A nanobody against a Streptacidiphilus nuclear transport factor 2 family protein

The target is a nuclear transport factor 2 family protein from Streptacidiphilus: MNTNTTEISRNVVEAYIEALSSGRIDDAKAMFAEDATWTLGGDLPMSGTWHGRKGIFEDFLGLAFGRLDATTVALNTTNLVAVGDTVVVEWTSDATARDGGHYHQQCAGFFIVRDGLIAAVREYFDTDHARRVLFAA

The starting nanobody, numbered sequentially along its chain: QVQLQESGGGLVQAGGSLRLSCAASGIIIILNIAAWYRQTPGKQRERIAIITIGGVTDYVDSVKGRFTISRDDAKNTMYLQMNSLIPEDTAVYYCNLAKYRLGRRQEFWGRGTQVTVSS

A model of the two together, with the target as the first chain:
Amino acid sequence: MNTNTTEISRNVVEAYIEALSSGRIDDAKAMFAEDATWTLGGDLPMSGTWHGRKGIFEDFLGLAFGRLDATTVALNTTNLVAVGDTVVVEWTSDATARDGGHYHQQCAGFFIVRDGLIAAVREYFDTDHARRVLFAA
Amino acid sequence: QVQLQESGGGLVQAGGSLRLSCAASGIIIILNIAAWYRQTPGKQRERIAIITIGGVTDYVDSVKGRFTISRDDAKNTMYLQMNSLIPEDTAVYYCNLAKYRLGRRQEFWGRGTQVTVSS
Repeated sequence: MNTNTTEISRNVVEAYIEALSSGRIDDAKAMFAEDATWTLGGDLPMSGTWHGRKGIFEDFLGLAFGRLDATTVALNTTNLVAVGDTVVVEWTSDATARDGGHYHQQCAGFFIVRDGLIAAVREYFDTDHARRVLFAA
Repeated sequence: QVQLQESGGGLVQAGGSLRLSCAASGIIIILNIAAWYRQTPGKQRERIAIITIGGVTDYVDSVKGRFTISRDDAKNTMYLQMNSLIPEDTAVYYCNLAKYRLGRRQEFWGRGTQVTVSS
């Protein structure tokens, strides 16, 4: 196993997490490959694969923020494991939904790093909670 | 022990060019986000150029198109090529390496190098 590869992967993903949490969206985008993908598992309206920096940061994140009060969003990393090109992150997401409900999500994501850029993310969380709080008619 | 050493500063006439170098020891540039900052007297230090671990670059508007950040991974050195210099570019220039651990910033700075652009 190349120790340099694991350290690169971890450092890229940690830089992304910090930039996103600080609201520095342009810095967060710069950690991704231009053709990167973000896949949300499950069967929610926003589930599926989002393509490219625009698809991820404008379309996917736009749908999520559109249903939350973005000023209340708190993201907390609770675990991170890096091996080679793969970084697995667990985090919580807390926010007030736009209709006033409390959103408390436990997430896991597989971040795949190639050439020092995040190339793919596969994310999983409690889709029942998200449906009840964010997508209830 | 981590050391970042800038070189290549000095006095240059407006319209001229300089290349700044930052040699790193005790720390590996490609494991960090690398940046150039500058500071004029009485102002806060400003990040003017950044190169990510994956090689993506960005610049503040005042230097975009004139300055180019780069790195040589084999030499563990990063550079700032400064073209079409104007008197407003006069400042102390600093190299910076940073990474994060659970939101905590770990960073290192060089001592700085003076660039003076005369009209």

All structures and binding changes here are computed predictions, not laboratory measurements.

1. Gly54 to Ser alters a CDR2 residue that forms a backbone-to-backbone hydrogen bond with the target's Gly116. Its effect on binding: a probable large impairment. The variant has no credible docked position, perhaps because this spot needs glycine's small size or backbone freedom. The starting design remains the running best.

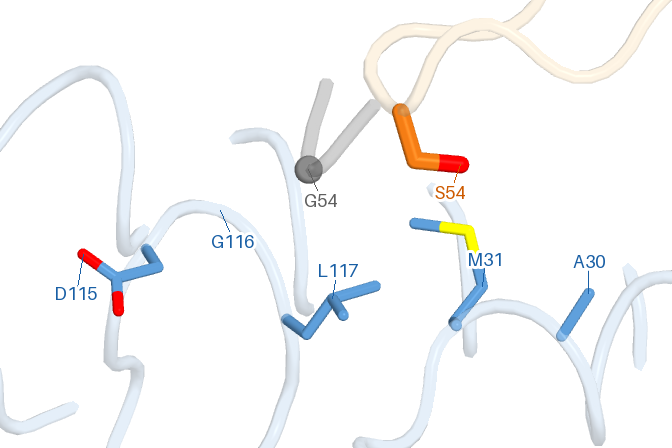
Binder Gly54 to Ser near target Asp115, Gly116 and Leu117, with the old side chain gray, the new one orange and target residues blue, as in all close-ups. Here and below, any dashes link polar atoms that lie close in one sampled model; the text follows the consensus of the predictions, so the two can differ.

2. Next come Ile30 to Leu in CDR1 and Thr52 to Phe in CDR2. Ile30 has no lasting target contact, while Thr52 rests against the target's Ala30 and Met31. The pair is predicted to help binding and becomes the running best. Leu30 stays out of contact, but Phe52 covers the same residues and reaches the target's Asp27. Elsewhere, binder Arg101 gains a salt bridge to target Glu14, and binder Ile33 leaves target Met31. The ring's broader packing is a plausible cause, though neither mutation is tested alone.

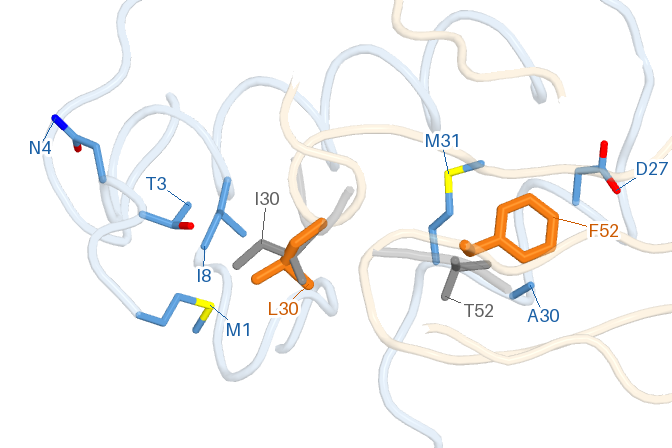
Binder Thr52 to Phe and Ile30 to Leu, with target Ile8, Asp27, Ala30 and Met31.

3. Ile53, in CDR2, lies against the target's Asn11 and Val12. When Ile53 to His goes into the binder, predicted affinity falls sharply. No reliable complex emerges, so the mutation is dropped. A flat, polar ring probably fits poorly where an aliphatic side chain meets valine.

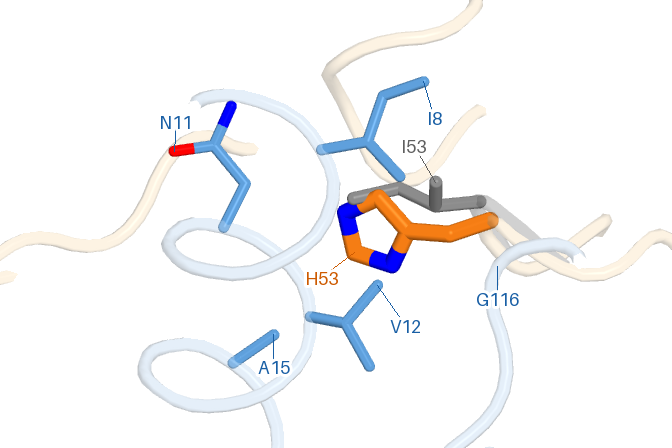
Binder Ile53 to His, with target Ile8, Asn11, Val12 and Ala15.

4. Tyr100 to Phe and Leu102 to Val both alter CDR3. Tyr100 lies across the target's Glu14, Ala15 and Glu18 and hydrogen-bonds to Glu18, while Leu102 bonds through its backbone to Glu14. This binder is a much weaker predicted hit than the running best and is set aside. Phe100 keeps the packing but loses the Glu18 bond, and Val102 keeps the backbone bond. Binder Arg101 loses its bridge to Glu14, and binder Arg105 approaches the like-charged target Arg24. The missing hydroxyl may matter, but valine could share responsibility.

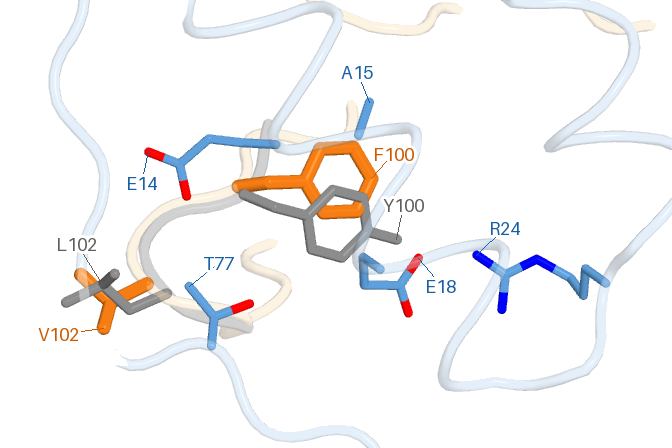
Binder Tyr100 to Phe and Leu102 to Val, with target Glu14, Ala15, Glu18, Arg24 and Thr77.

5. Gly54 to Asn revisits the backbone partner of the target's Gly116. The result: a probable severe impairment, and Gly54 stays. The variant cannot be placed confidently on the target. Asparagine often adopts glycine-like backbone angles, so this hints that room for a side chain is the problem.

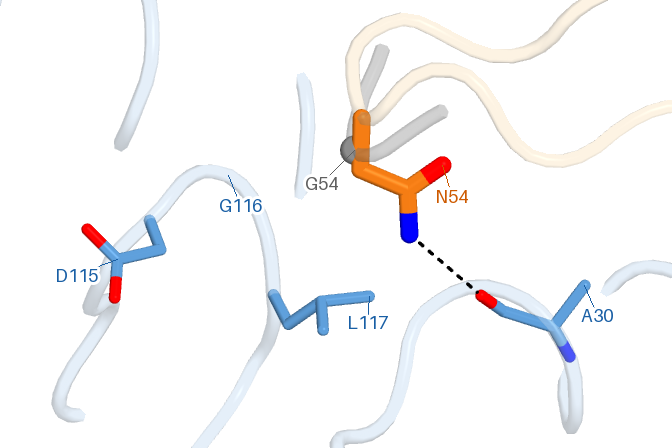
Binder Gly54 to Asn, with target Ala30, Asp115, Gly116 and Leu117.

6. Consider Asp58 to Asn, at a CDR2 residue close to the target's equally negative Asp27. It is expected to help binding and joins the running best. Asn58 only brushes the target's Asp26 and Asp27 in this model, so the benefit likely comes from removing repulsion while keeping nearly the same shape.

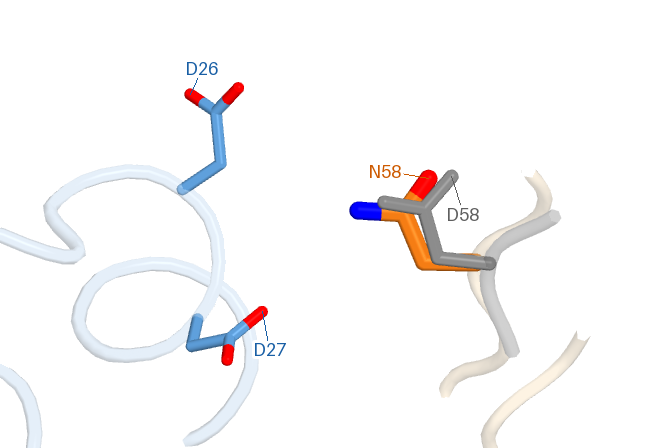
Binder Asp58 to Asn, with target Asp26 and Asp27.

7. Gly54 to Thr and Leu102 to Gly change residues whose backbones bond to the target's Gly116 and Glu14, respectively. With both in the binder, modelled affinity drops steeply, and neither is kept. No convincing binding mode remains. Earlier results make position 54 the likelier cause, leaving the effect of Gly102 unknown.

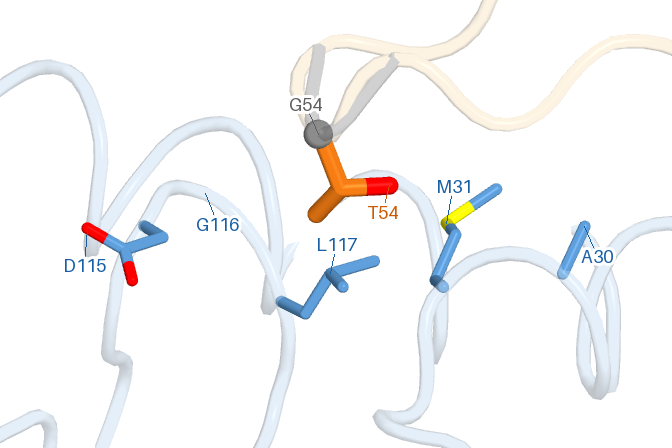
Binder Gly54 to Thr, with the variant laid onto the earlier design's pose near target Asp115, Gly116 and Leu117.

8. Leu31 to Ala is paired with Gly54 to Tyr. Leu31, in CDR1, packs against the target's Glu7 and Ile8 and bonds through its backbone to Asn11; Gly54 pairs with target Gly116. The binder is a far weaker computed hit than the running best and is discarded. Its placement is uncertain. Alanine could leave a gap and tyrosine could crowd the target's loop, but the two effects cannot be separated.

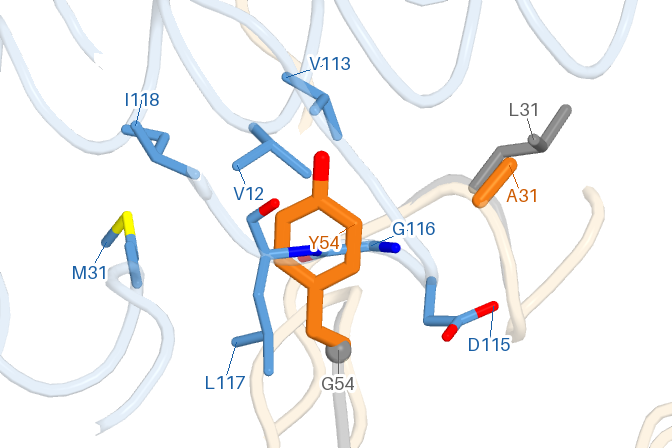
Binder Gly54 to Tyr and Leu31 to Ala, with the variant laid onto the earlier design's pose near target Val12, Met31, Gly116 and Leu117.

9. Leu31 to Asn changes only the residue that meets the target's Glu7, Ile8 and Asn11. For binding: a probable large impairment, so Leu31 stays. Again there is no dependable docked structure. Asparagine is not much smaller than leucine but is polar, which suggests that target Ile8 needs a hydrophobic partner.

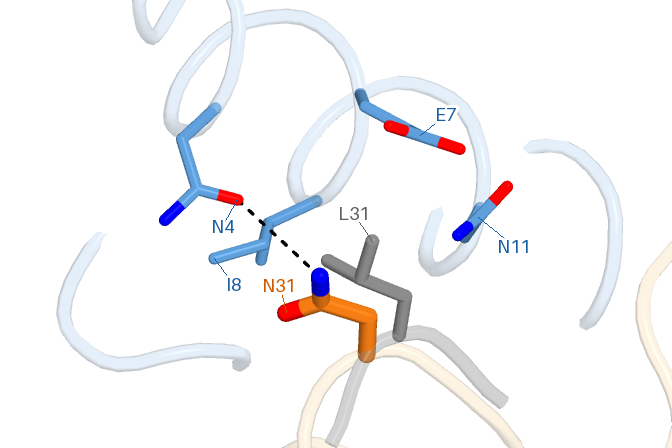
Binder Leu31 to Asn, with target Asn4, Glu7, Ile8 and Asn11.

10. Take Gly103 to Pro, at a CDR3 residue that just grazes the target's Glu14. It is predicted to hurt binding and is not retained. Pro103 makes no steady contact. Binder Leu102 gains packing against target Glu14 and Ile17, but the binder's Lys99 loses a salt bridge to target Glu7, and its Tyr100 loses the bond to target Glu18. Binder Arg105 also nears target Arg24. Proline's rigid backbone probably reshapes the loop at the expense of its polar contacts.

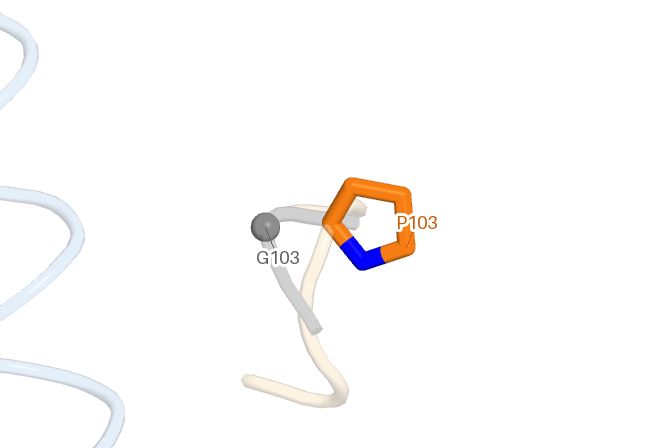
Binder Gly103 to Pro, with no target residue close enough to be drawn.

11. Leu31 to Met comes with Leu102 to Arg. Leu31 touches the target's Glu7, Ile8 and Asn11, and Leu102's backbone bonds to its Glu14. When both go in, predicted affinity falls, and the running best stands. The new residues preserve those contacts, with the binder's Met31 also reaching target Thr3 and its Asn76 meeting target Met1. However, binder Arg101 switches its salt bridge from Glu14 to Glu7, and binder Lys99 loses its own. This rearrangement may explain the decline, though either mutation could cause it.

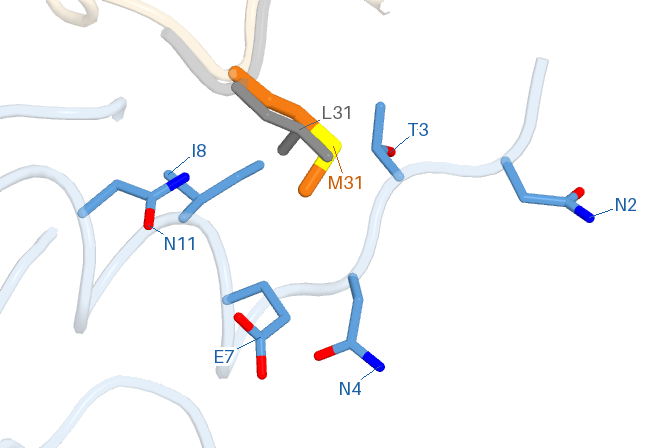
Binder Leu31 to Met, with target Thr3, Glu7, Ile8 and Asn11.

12. Ile53 to Leu and Leu102 to Tyr alter the residue against the target's Asn11 and Val12 and the one bonded to its Glu14. The binder is a comparable predicted hit to the running best, which stays unchanged. Leu53 shifts its packing to target Ile8. Tyr102 keeps the backbone bond, lies against target Thr77 and Asn79, and hydrogen-bonds to the backbone of target Leu80. Both mutations may be neutral, or a gain may offset a loss.

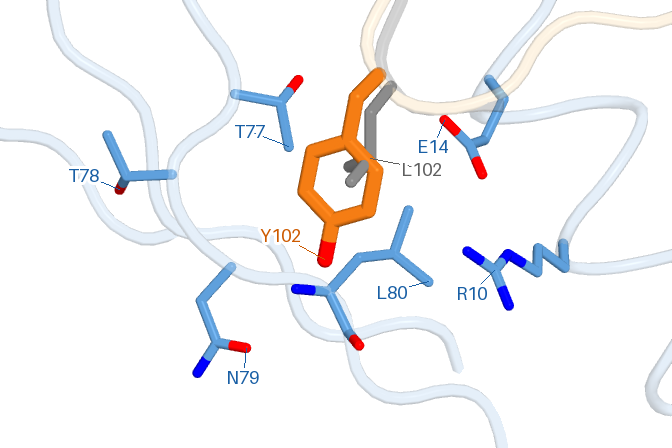
Binder Leu102 to Tyr, with target Glu14, Thr77, Asn79 and Leu80.

13. Val56 to Thr changes a CDR2 residue resting on the target's Ala30. Its effect on binding: a probable improvement, carried into the running best. Thr56 keeps that packing and adds a hydrogen bond to the Ala30 backbone, while binder Leu102 settles against target Thr77. Threonine has valine's shape, so its hydroxyl likely supplies the benefit without disturbing the fit.

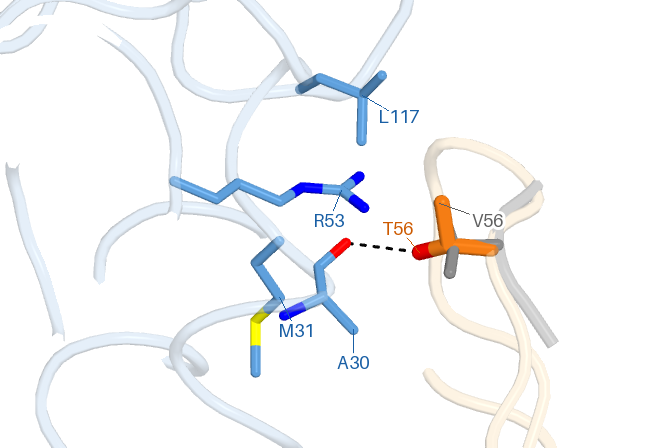
Binder Val56 to Thr, with target Ala30, Met31, Arg53 and Leu117.

14. Now consider Leu31 to Phe with Leu102 to Ile. Leu31 packs against the target's Ile8 and Leu102 against its Thr77, and their backbones bond to Asn11 and Glu14, respectively. The pair is expected to hurt binding and is left out. These contacts survive, and Phe31 adds target Asn4, but binder Tyr100 loses its bond to target Glu18. That loss may contribute, though the contacts do not show which mutation is responsible.

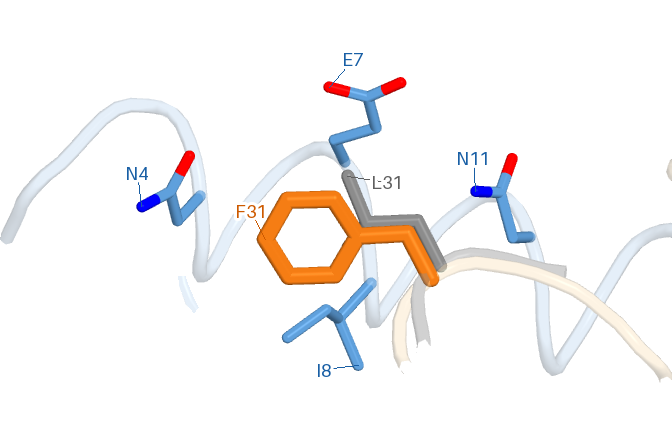
Binder Leu31 to Phe, with target Asn4, Glu7, Ile8 and Asn11.

15. Phe52 to Thr is combined with Asn58 to Lys. Phe52 covers the target's Asp27, Ala30 and Met31, and Asn58 now hydrogen-bonds to Asp27 and the backbone of target Asp26. With both mutations, computed affinity falls a long way, and neither is adopted. Thr52 touches only Met31. Lys58 trades the hydrogen bonds for packing on Asp26 and a salt bridge to Asp27. Binder Ile33 regains target Met31, while binder Leu102 leaves target Thr77. The new charge pair may not repay the lost ring, though lysine itself could also be unfavorable.

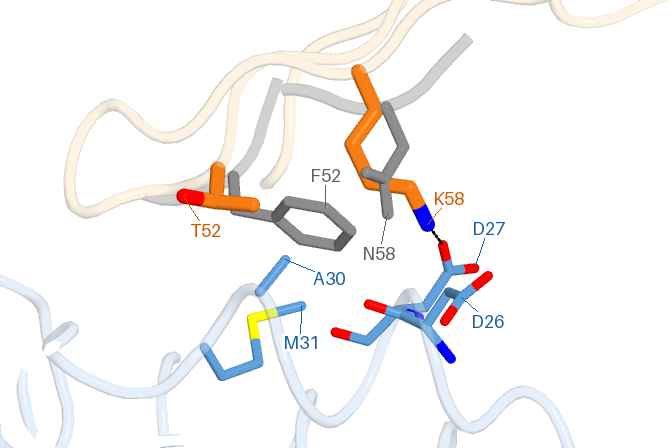
Binder Asn58 to Lys and Phe52 to Thr, with target Asp26, Asp27, Ala30 and Met31.

The best design overall is variant 13, carrying Ile30 to Leu, Thr52 to Phe, Val56 to Thr and Asp58 to Asn. Its interface is confidently modelled, and it is predicted to bind far better than the starting design.

Its sequence is: QVQLQESGGGLVQAGGSLRLSCAASGIIILLNIAAWYRQTPGKQRERIAIIFIGGTTNYVDSVKGRFTISRDDAKNTMYLQMNSLIPEDTAVYYCNLAKYRLGRRQEFWGRGTQVTVSS

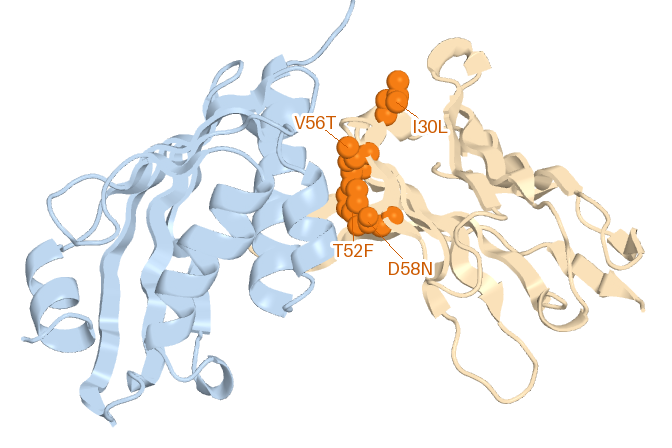
The whole final complex, with the target pale blue, the binder pale orange and side chains that differ from the start as orange spheres.

Against this target, the predictions favor hydrophobic side chains on the first helix: binder Leu31 on target Ile8, binder Ile33 on target Ala15, and an aliphatic residue at binder position 53 near target Val12. Polar replacements at 31 and 53 fare very badly. Binder position 54 appears to need glycine to pair with target Gly116.

Around the target's Asp26 to Met31, they favor the binder's aromatic Phe52, the hydroxyl of Thr56 and a neutral amide at 58, with framework Arg47 bridging to target Asp27. A negative charge at 58 is best avoided, and there is no evidence that a positive one helps.

In CDR3, the favored arrangement has binder Lys99, Tyr100 and Arg101 engaging target Glu7, Glu18 and Glu14, respectively, with binder Leu102 bonded to the same Glu14. That backbone bond survives several side chains, though none is tested alone. The predictions argue against proline at binder position 103 and against changes that loosen this polar network, even when they add packing elsewhere.